# Fitting a minibinder to a bacterial HIT domain-containing protein

How can one small protein satisfy a surface that mixes oily side chains, charges and exposed backbone? That is the problem on this bacterial HIT domain-containing protein, where hydrophobic patches need covering and buried polar groups need partners. The structures here are computed, so every effect on binding is a prediction rather than a measurement.

Target sequence: MPDTECIFCRGRDVDAELNRVEVWQDAHWRLTVALSSEVLGFAYLEPKRHISHIHSLDGDEAATFGPAMARATAALKLATGADVIYVYIFGDGVPHLHVHLAPHRGGDALNDQMIRGEIVEEKLSNGMTKFYSSEFPPLPRTELEDIATAVRLQLNS

Starting binder, 68 residues: GTKNYLFEFRDQLGRRLFALAEARPEDGGRRYRADVQVFDEQDRPVSAFVLRYDRPEDLPRLFFQVMQ

Here is the predicted structure of the unmutated complex.
């Protein structure tokens, strides 16, 4: 059941705002590729139904999760030439299940903490400690768009 | 004791947000709790949540993992 306050329940309508493009879908799942990222082929696999967290996965989505993951990760690996696809689920800030798919080669910018940047600590003049993420610079958008096209072709051939 | 931390981050729309985390020990120091309030550049509340973690130094990594 869609949640009117959930940005991911709006599907394709918000992809441009999220700097991503849909490359595949079926009855239950959507795969989108990031168009602003330091990781070539960084992608999100998410159910169309509003499922808040992995522990709430049920029904047809539970039955199709493995096949969807296998298909998405294989296409990403072939299109990007990555050595491995890292798979992780975070994102309590948006309680709609979304699986992060990060193609990886040695030397890639994604750090071992699965954070897309370095955490920087700063002492403010009032004595409080501030943290922010010094994000890695994104790859050229045209390169990210070319990979999204390649992934789409893999999944539709 | 209770400690306060400030976080600065961007949401998925690129909007600049801030979070104030009030962290304290639980269970005699075996774990920690941070009560987090998120607000925008105009200090309007956006969201609030709680994080639990094992060591005080784990909070920043956990925050940024959760918010992506």
């Amino acid at each position: 059941m869609p949640d009117t306050e959930c940005i991911f329940c709006r599907g394709r309508d918000v992809d441009a705002e999220l700097n991503r493009v849909e490359v595949w879908q079926d009855a239950h799942w959507r795969l989108t590729v990031a168009l602003s990222s330091e990781v070539l082929g960084f992608a999100y696999l998410e159910p169309k139904r509003h499922i808040s967290h992995i522990h709430s996965l049920d029904g047809d989505e539970a039955a199709t999760f493995g096949p969807a993951m296998a298909r998405a990760t294989a296409a990403l690996k072939l299109a990007t030439g990555a050595d491995v696809i890292y798979v992780y689920i975070f994102g309590d800030g948006v309680p709609h299940l979304h699986v992060h798919l990060a193609p990886h080669r040695g030397g890639d910018a994604l750090n071992d903490q699965m954070i897309r940047g370095e955490i920087v600590e700063e002492k403010l003049s009032n004595g409080m400690t501030k943290f922010y993420s010094s994000e890695f610079p994104p790859l050229p958008r045209t390169e990210l768009e070319d990979i999204a096209t390649a992934v789409r072709l893999q999944l539709n051939s | 004791g209770t400690k306060n931390y400030l976080f600065e981050f961007r949401d998925q729309l690129g909007r600049r947000l801030f979070a104030l985390a009030e962290a304290r020990p639980e269970d005699g120091g075996r774990r920690y709790r941070a009560d987090v309030q998120v607000f925008d550049e105009q200090d309007r509340p956006v969201s609030a949540f709680v994080l639990r973690y094992d060591r005080p130094e784990d909070l920043p990594r956990l925050f940024f993992q959760v918010m992506q």

Each mutant carries one or more swaps in the binder and is compared with the reference, the best design so far. Target residues are always marked as such.

## Q65E

Q65, in the binder's helix, rests against target F90 and I115 and hydrogen-bonds to the backbone of target Q113. Can glutamate stand in?

The mutant ranks worse, and no reliable complex is modelled. Glutamate has a similar shape but lacks the amide NH₂, so it probably cannot supply that hydrogen bond.

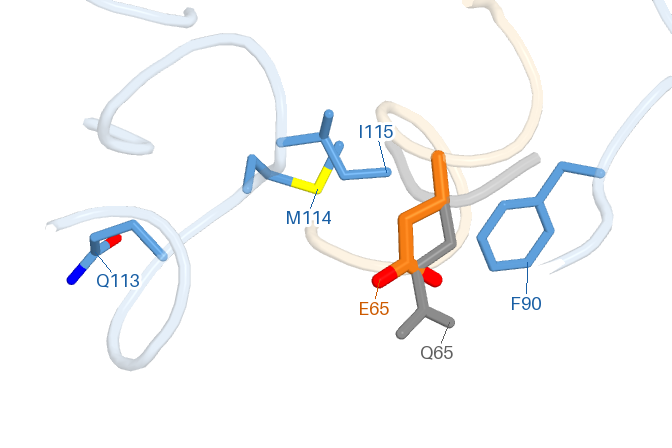
Q65E beside target F90, Q113, M114 and I115, with the old side chain gray, the new one orange and target residues blue. Only one of the repeated predictions is pictured each time, with dashes for its possible hydrogen bonds; only those that persist from model to model count as bonds in the text.

## Y5Q/Q68Y

Y5, on the first strand, lies against target T129 and F131, while terminal Q68 hydrogen-bonds to the backbone of target M114. What happens when they trade side chains?

This pair scores far below the reference. Its placement is too uncertain to read contacts from, and either swap could be responsible.

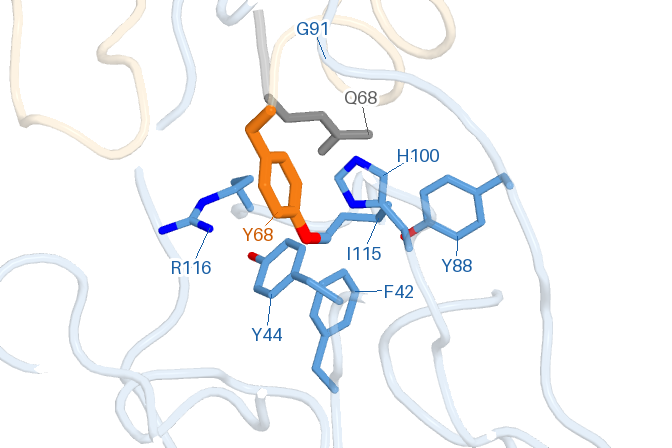
Q68Y near target Y88, H100, I115 and R116.

## Q12L

Loop residue Q12 only grazes target F8, E17, L18, V94 and H98. How does leucine fare here?

It ranks higher, making Q12L the reference. L12 settles against target F8 and V94, which suggests that this hydrophobic patch prefers hydrocarbon to an amide.

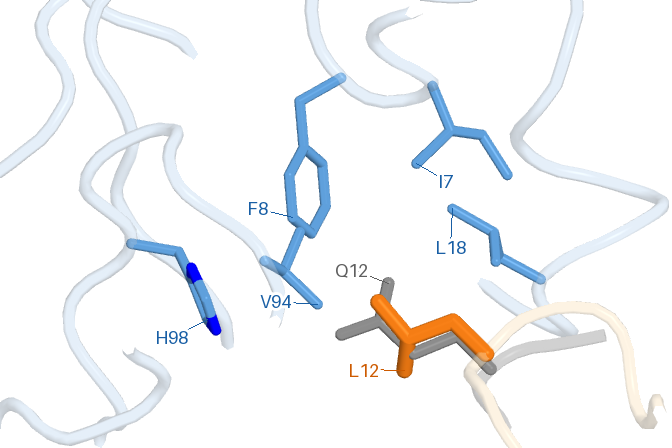
Q12L among target I7, F8, L18, V94 and H98.

## V66Q

Helix residue V66 touches target D92 and forms backbone hydrogen bonds with target D92 and G93. Does a longer, polar side chain matter?

The ranking is about level, so the reference stands. Q66 keeps the same contacts, plausibly because the hydrogen bonds need only its main chain.

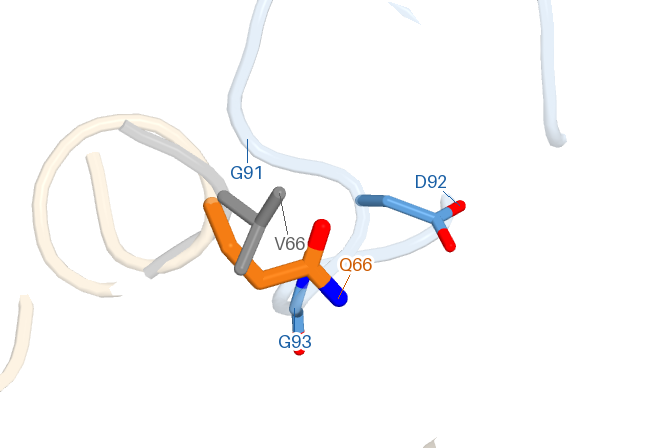
V66Q beside target G91, D92 and G93.

## E8Q/L12G/Q65K

E8, on the first strand, forms a salt bridge with target K130, and L12 covers target F8 and V94. Q65 contacts target F90, G91, Q113 and I115. What follows from changing all three?

The predicted effect is strongly negative. Q8 offers target K130 a hydrogen bond in place of the salt bridge, G12 leaves the hydrophobic patch, and K65 retains only target F90. Binder R10 gains a salt bridge to target E135, apparently too little to compensate.

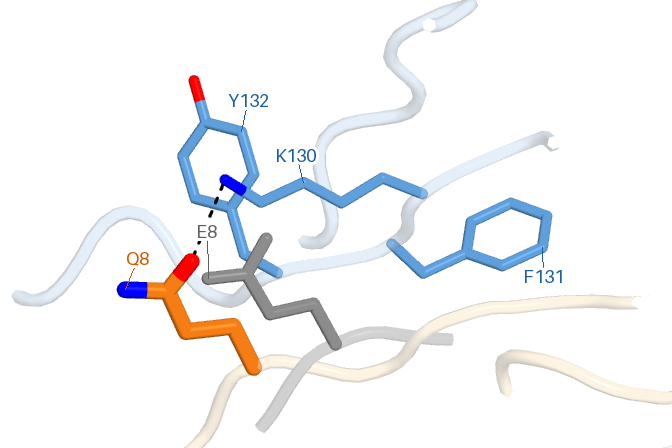
E8Q next to target K130, F131 and Y132.

## K3R/L13Q/V66A

K3 has no lasting target contact, loop residue L13 leans on target I7 and E17, and V66 sits at target D92 and G93. Where does this combination rank?

It scores above the reference and replaces it. Q13 keeps both neighbors and adds a hydrogen bond to target E17, while Q68 gains one to the backbone of target R116. R3 stays uninvolved and A66 preserves valine's contacts. The new bonds may explain the gain, but no swap is isolated.

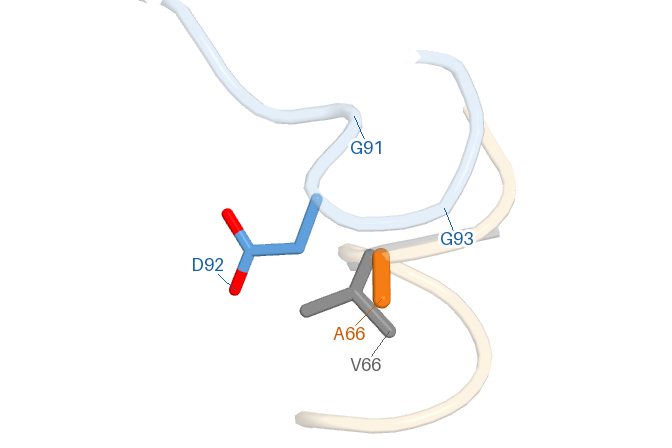
V66A beside target G91, D92 and G93.

## L6F/F7L/R61K

L6 pairs its backbone with target T129 and F131 and touches target K130. F7 meets target F131, and helix residue R61 lies along target Q113 and I115. Are these similar side chains interchangeable?

Together the swaps are predicted to destabilize the complex greatly. F6 and L7 keep their partners, while K61 loses target I115. That small difference hardly explains so large a drop.

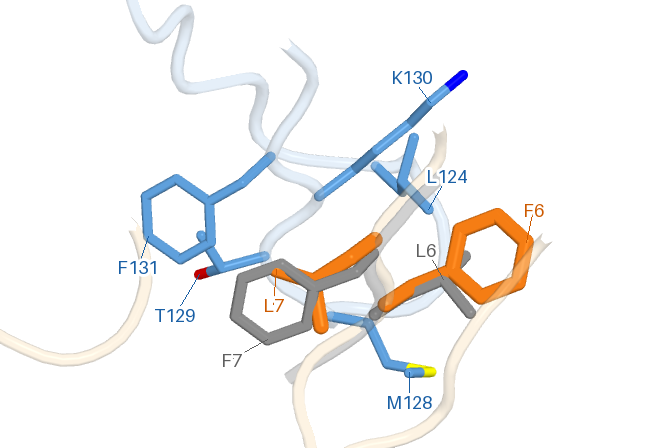
L6F and F7L along target M128, T129, K130 and F131.

## E8M/L12Q/Q65N

E8 pairs with the charge of target K130, L12 covers target F8 and V94, and Q65 reaches the backbone of target Q113. How do methionine and two amides compare?

The mutant ranks far lower. M8 cannot form the salt bridge, and Q12 trades the patch for a hydrogen bond to target Y44. N65, perhaps too short, touches target M114 but loses target Q113 and I115. Binder Q13 also loses its bond to target E17.

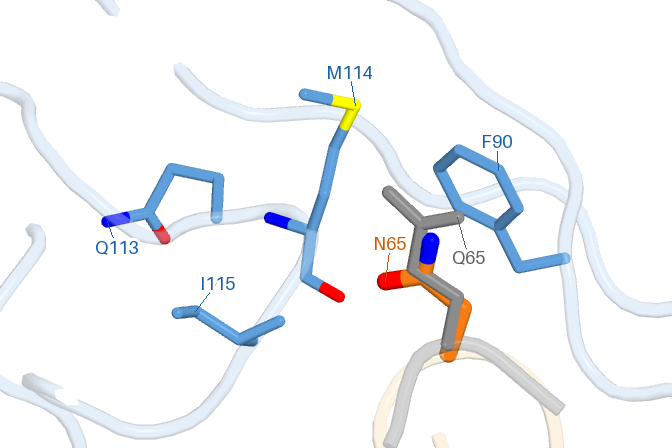
Q65N near target F90, Q113, M114 and I115.

## E8I/F49E/F64I

E8 holds target K130, and F49, on the fourth strand, rests on target G93. Helix residue F64 nestles among target I115, I119, F131, Y132 and S133. What do these three swaps do?

They score far below the reference, with no dependable binding geometry. Isoleucine might underfill the space around position 64, though the charge changes could matter too.

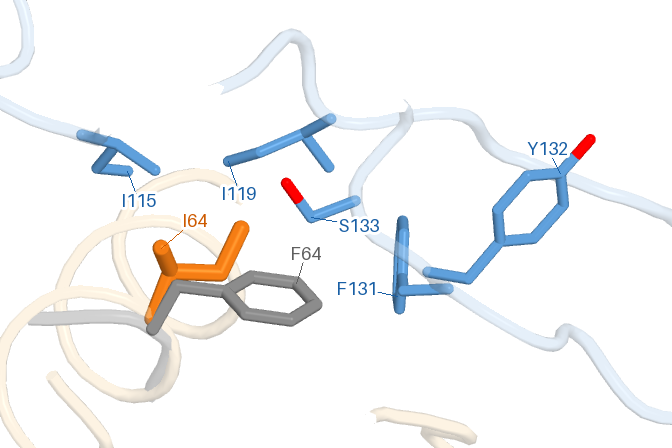
F64I, laid onto the earlier design's pose, among target I115, I119, F131, Y132 and S133.

## P60W/F64L/M67Y

In the helix, P60 touches target I119 and F131, F64 occupies the adjoining hydrophobic pocket, and M67 brushes target G93 and V94. Can bulk be redistributed among them?

The result ranks much worse, and the model finds no convincing placement. Crowding by tryptophan and loss of the F64 ring are both possible causes.

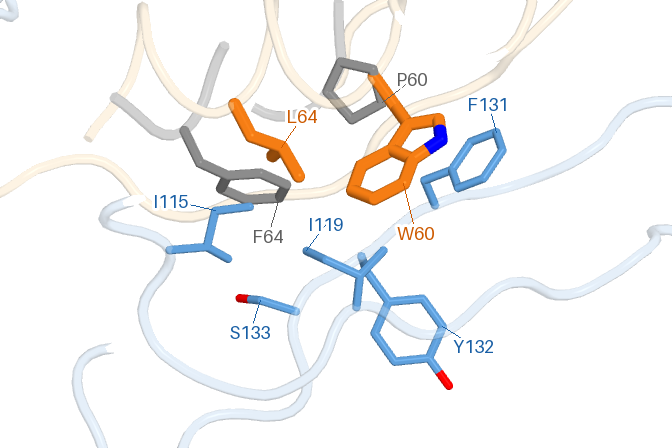
F64L and P60W facing target I115, I119, F131, Y132 and S133.

## Q13P/F64E

Q13 touches target I7 and hydrogen-bonds to target E17, while F64 fills its pocket. What is the effect of proline and glutamate?

The predicted effect is large and negative. P13 loses that bond and exchanges target I7 for target L18. E64 hydrogen-bonds to target S133 but loses target F131 and Y132. A charge among hydrophobic residues is probably costly, although proline may contribute.

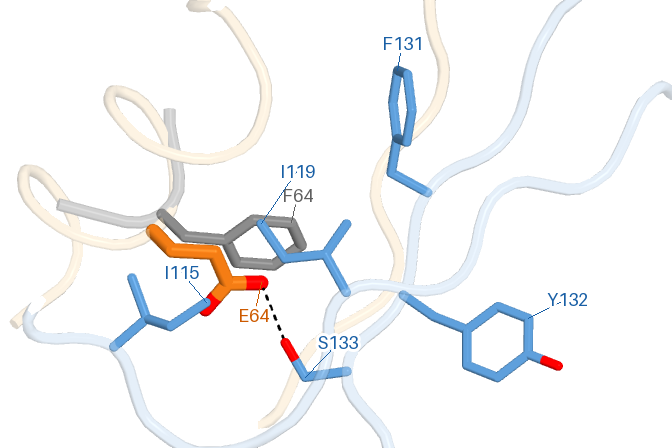
F64E among target I115, I119, F131, Y132 and S133.

## Q13F/Q65E

Q13 hydrogen-bonds to target E17, and Q65 to the backbone of target Q113. How do a ring and an acid serve instead?

This mutant ranks lower. F13 leaves target I7 and E17 for target L18, while E65 keeps target F90 and G91 but loses target Q113 and I115. Removing both amide donors is a plausible cause.

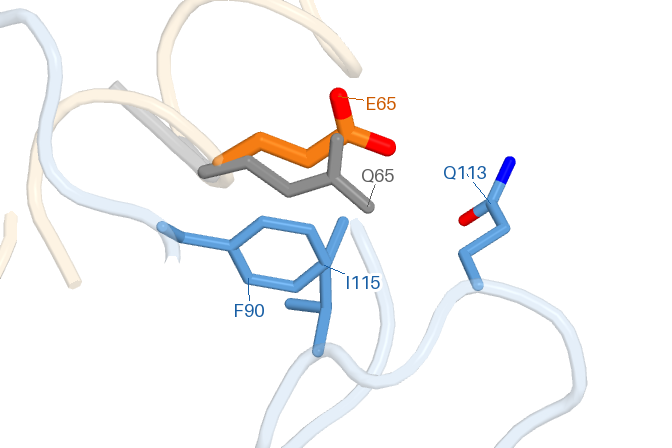
Q65E beside target F90, Q113 and I115.

## Q65E with Q13 retained

Q65 contacts target F90, G91, Q113 and I115. What does glutamate alone do in the current reference?

It is predicted to destabilize the complex. E65 again gives up target Q113 and I115, even as binder Q68 gains contact with target F90. This supports the idea that position 65 needs a suitably placed hydrogen-bond donor.

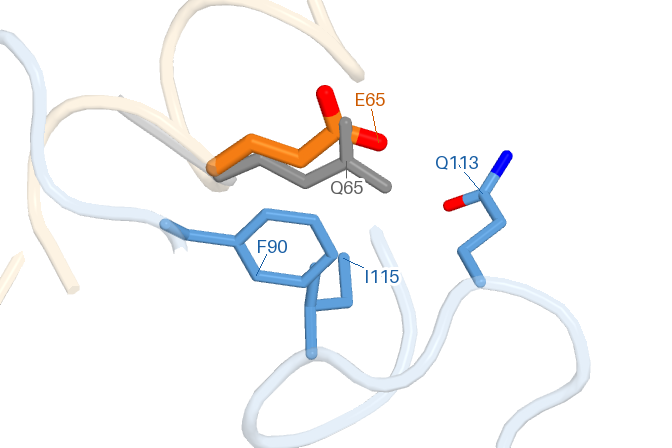
Q65E with target F90, Q113 and I115.

## E8I

E8 both lies against target K130 and pairs with its charge, while bonding through its backbone to target F131. Is isoleucine enough?

The mutant scores below the reference. I8 preserves the packing and backbone bonding, so the missing salt bridge is the likeliest reason.

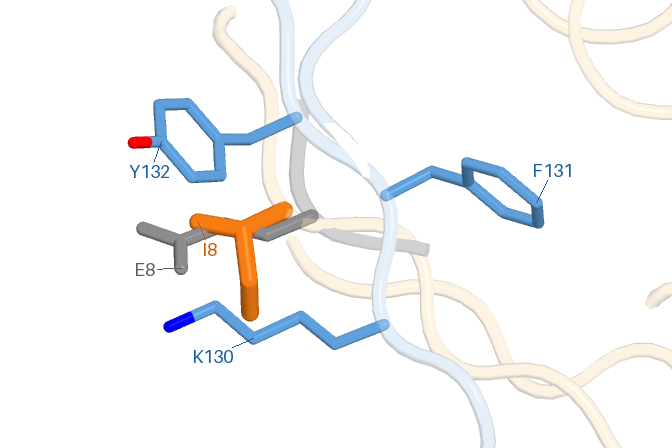
E8I next to target K130, F131 and Y132.

## L12I/F49K

L12 covers target F8 and V94, and F49 sits over target G93. What comes of an isomer at one position and a positive charge at the other?

The pair ranks worse. K49 gains a salt bridge with target D92, but I12 shifts from target V94 to target L18, and binder Q13 stops packing against target E17. Isoleucine's branching may fit the loop poorly, though lysine could share the cost.

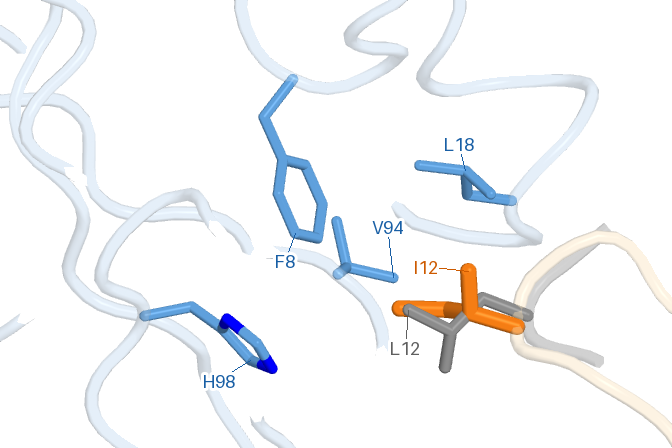
L12I among target F8, L18, V94 and H98.

## L51F

L51, on the fourth strand, makes only glancing contact with target D92. Does a larger side chain change anything?

The predicted effect is roughly neutral, and leucine stays. F51 finds no consistent partner, suggesting that this position lies outside the main interface.

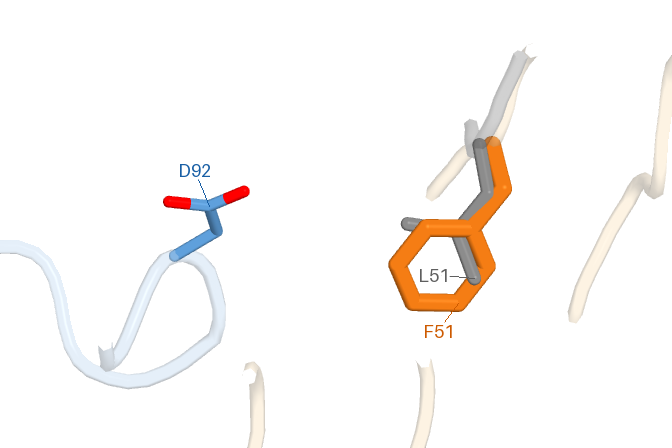
L51F near target D92.

## S47K/F49L

On the same strand, S47 has no persistent target contact and F49 rests on target G93. How do lysine and leucine rank?

They rank better and become the reference. K47 hydrogen-bonds to the backbone of target G93, which L49 only skims. Lysine's reach may be the benefit, possibly helped by the smaller neighbor, but the swaps are not separated.

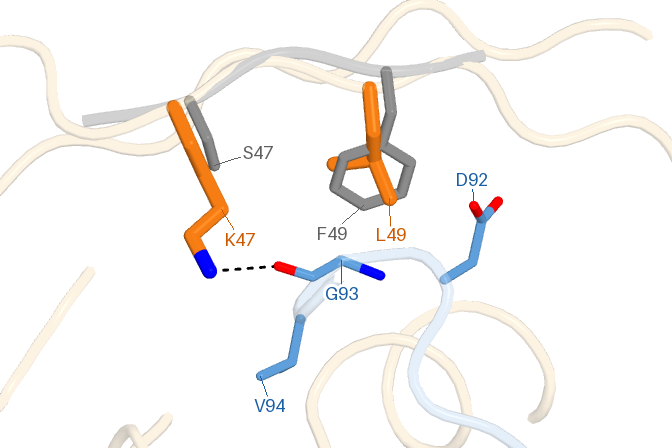
S47K and F49L near target D92, G93 and V94.

## The final design

The best design carries K3R/Q12L/L13Q/S47K/F49L/V66A. It ranks far higher than the start, with a confidently predicted interface.

Final sequence: GTRNYLFEFRDLQGRRLFALAEARPEDGGRRYRADVQVFDEQDRPVKALVLRYDRPEDLPRLFFQAMQ

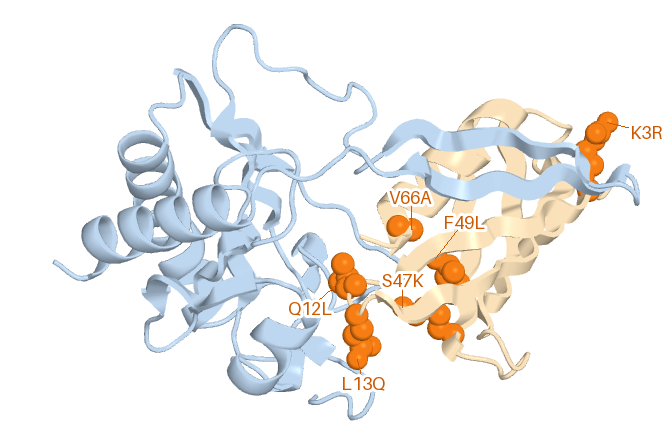
The final complex, with the target pale blue, the binder pale orange and side chains that differ from the start as orange spheres.

## What this target wants

The predictions favor a binder strand, Y5 to E8, paired with target T129 to F131, with an acid at position 8 facing target K130. In the helix they favor F64 in the hydrophobic pocket, supported by P60 and R61, although these are only tested alongside other swaps. Glutamine is preferred at 65, where it bonds to the backbone of target Q113. Position 66 works largely through its main chain and tolerates varied side chains.

Around this core, the models favor leucine at 12 against target F8 and V94 and, less certainly, glutamine at 13 for target E17 and lysine at 47 for target G93. The changes to avoid are an acid at 65, loss of the charge at 8, and probably a polar residue at 12 or removal of the ring at 64.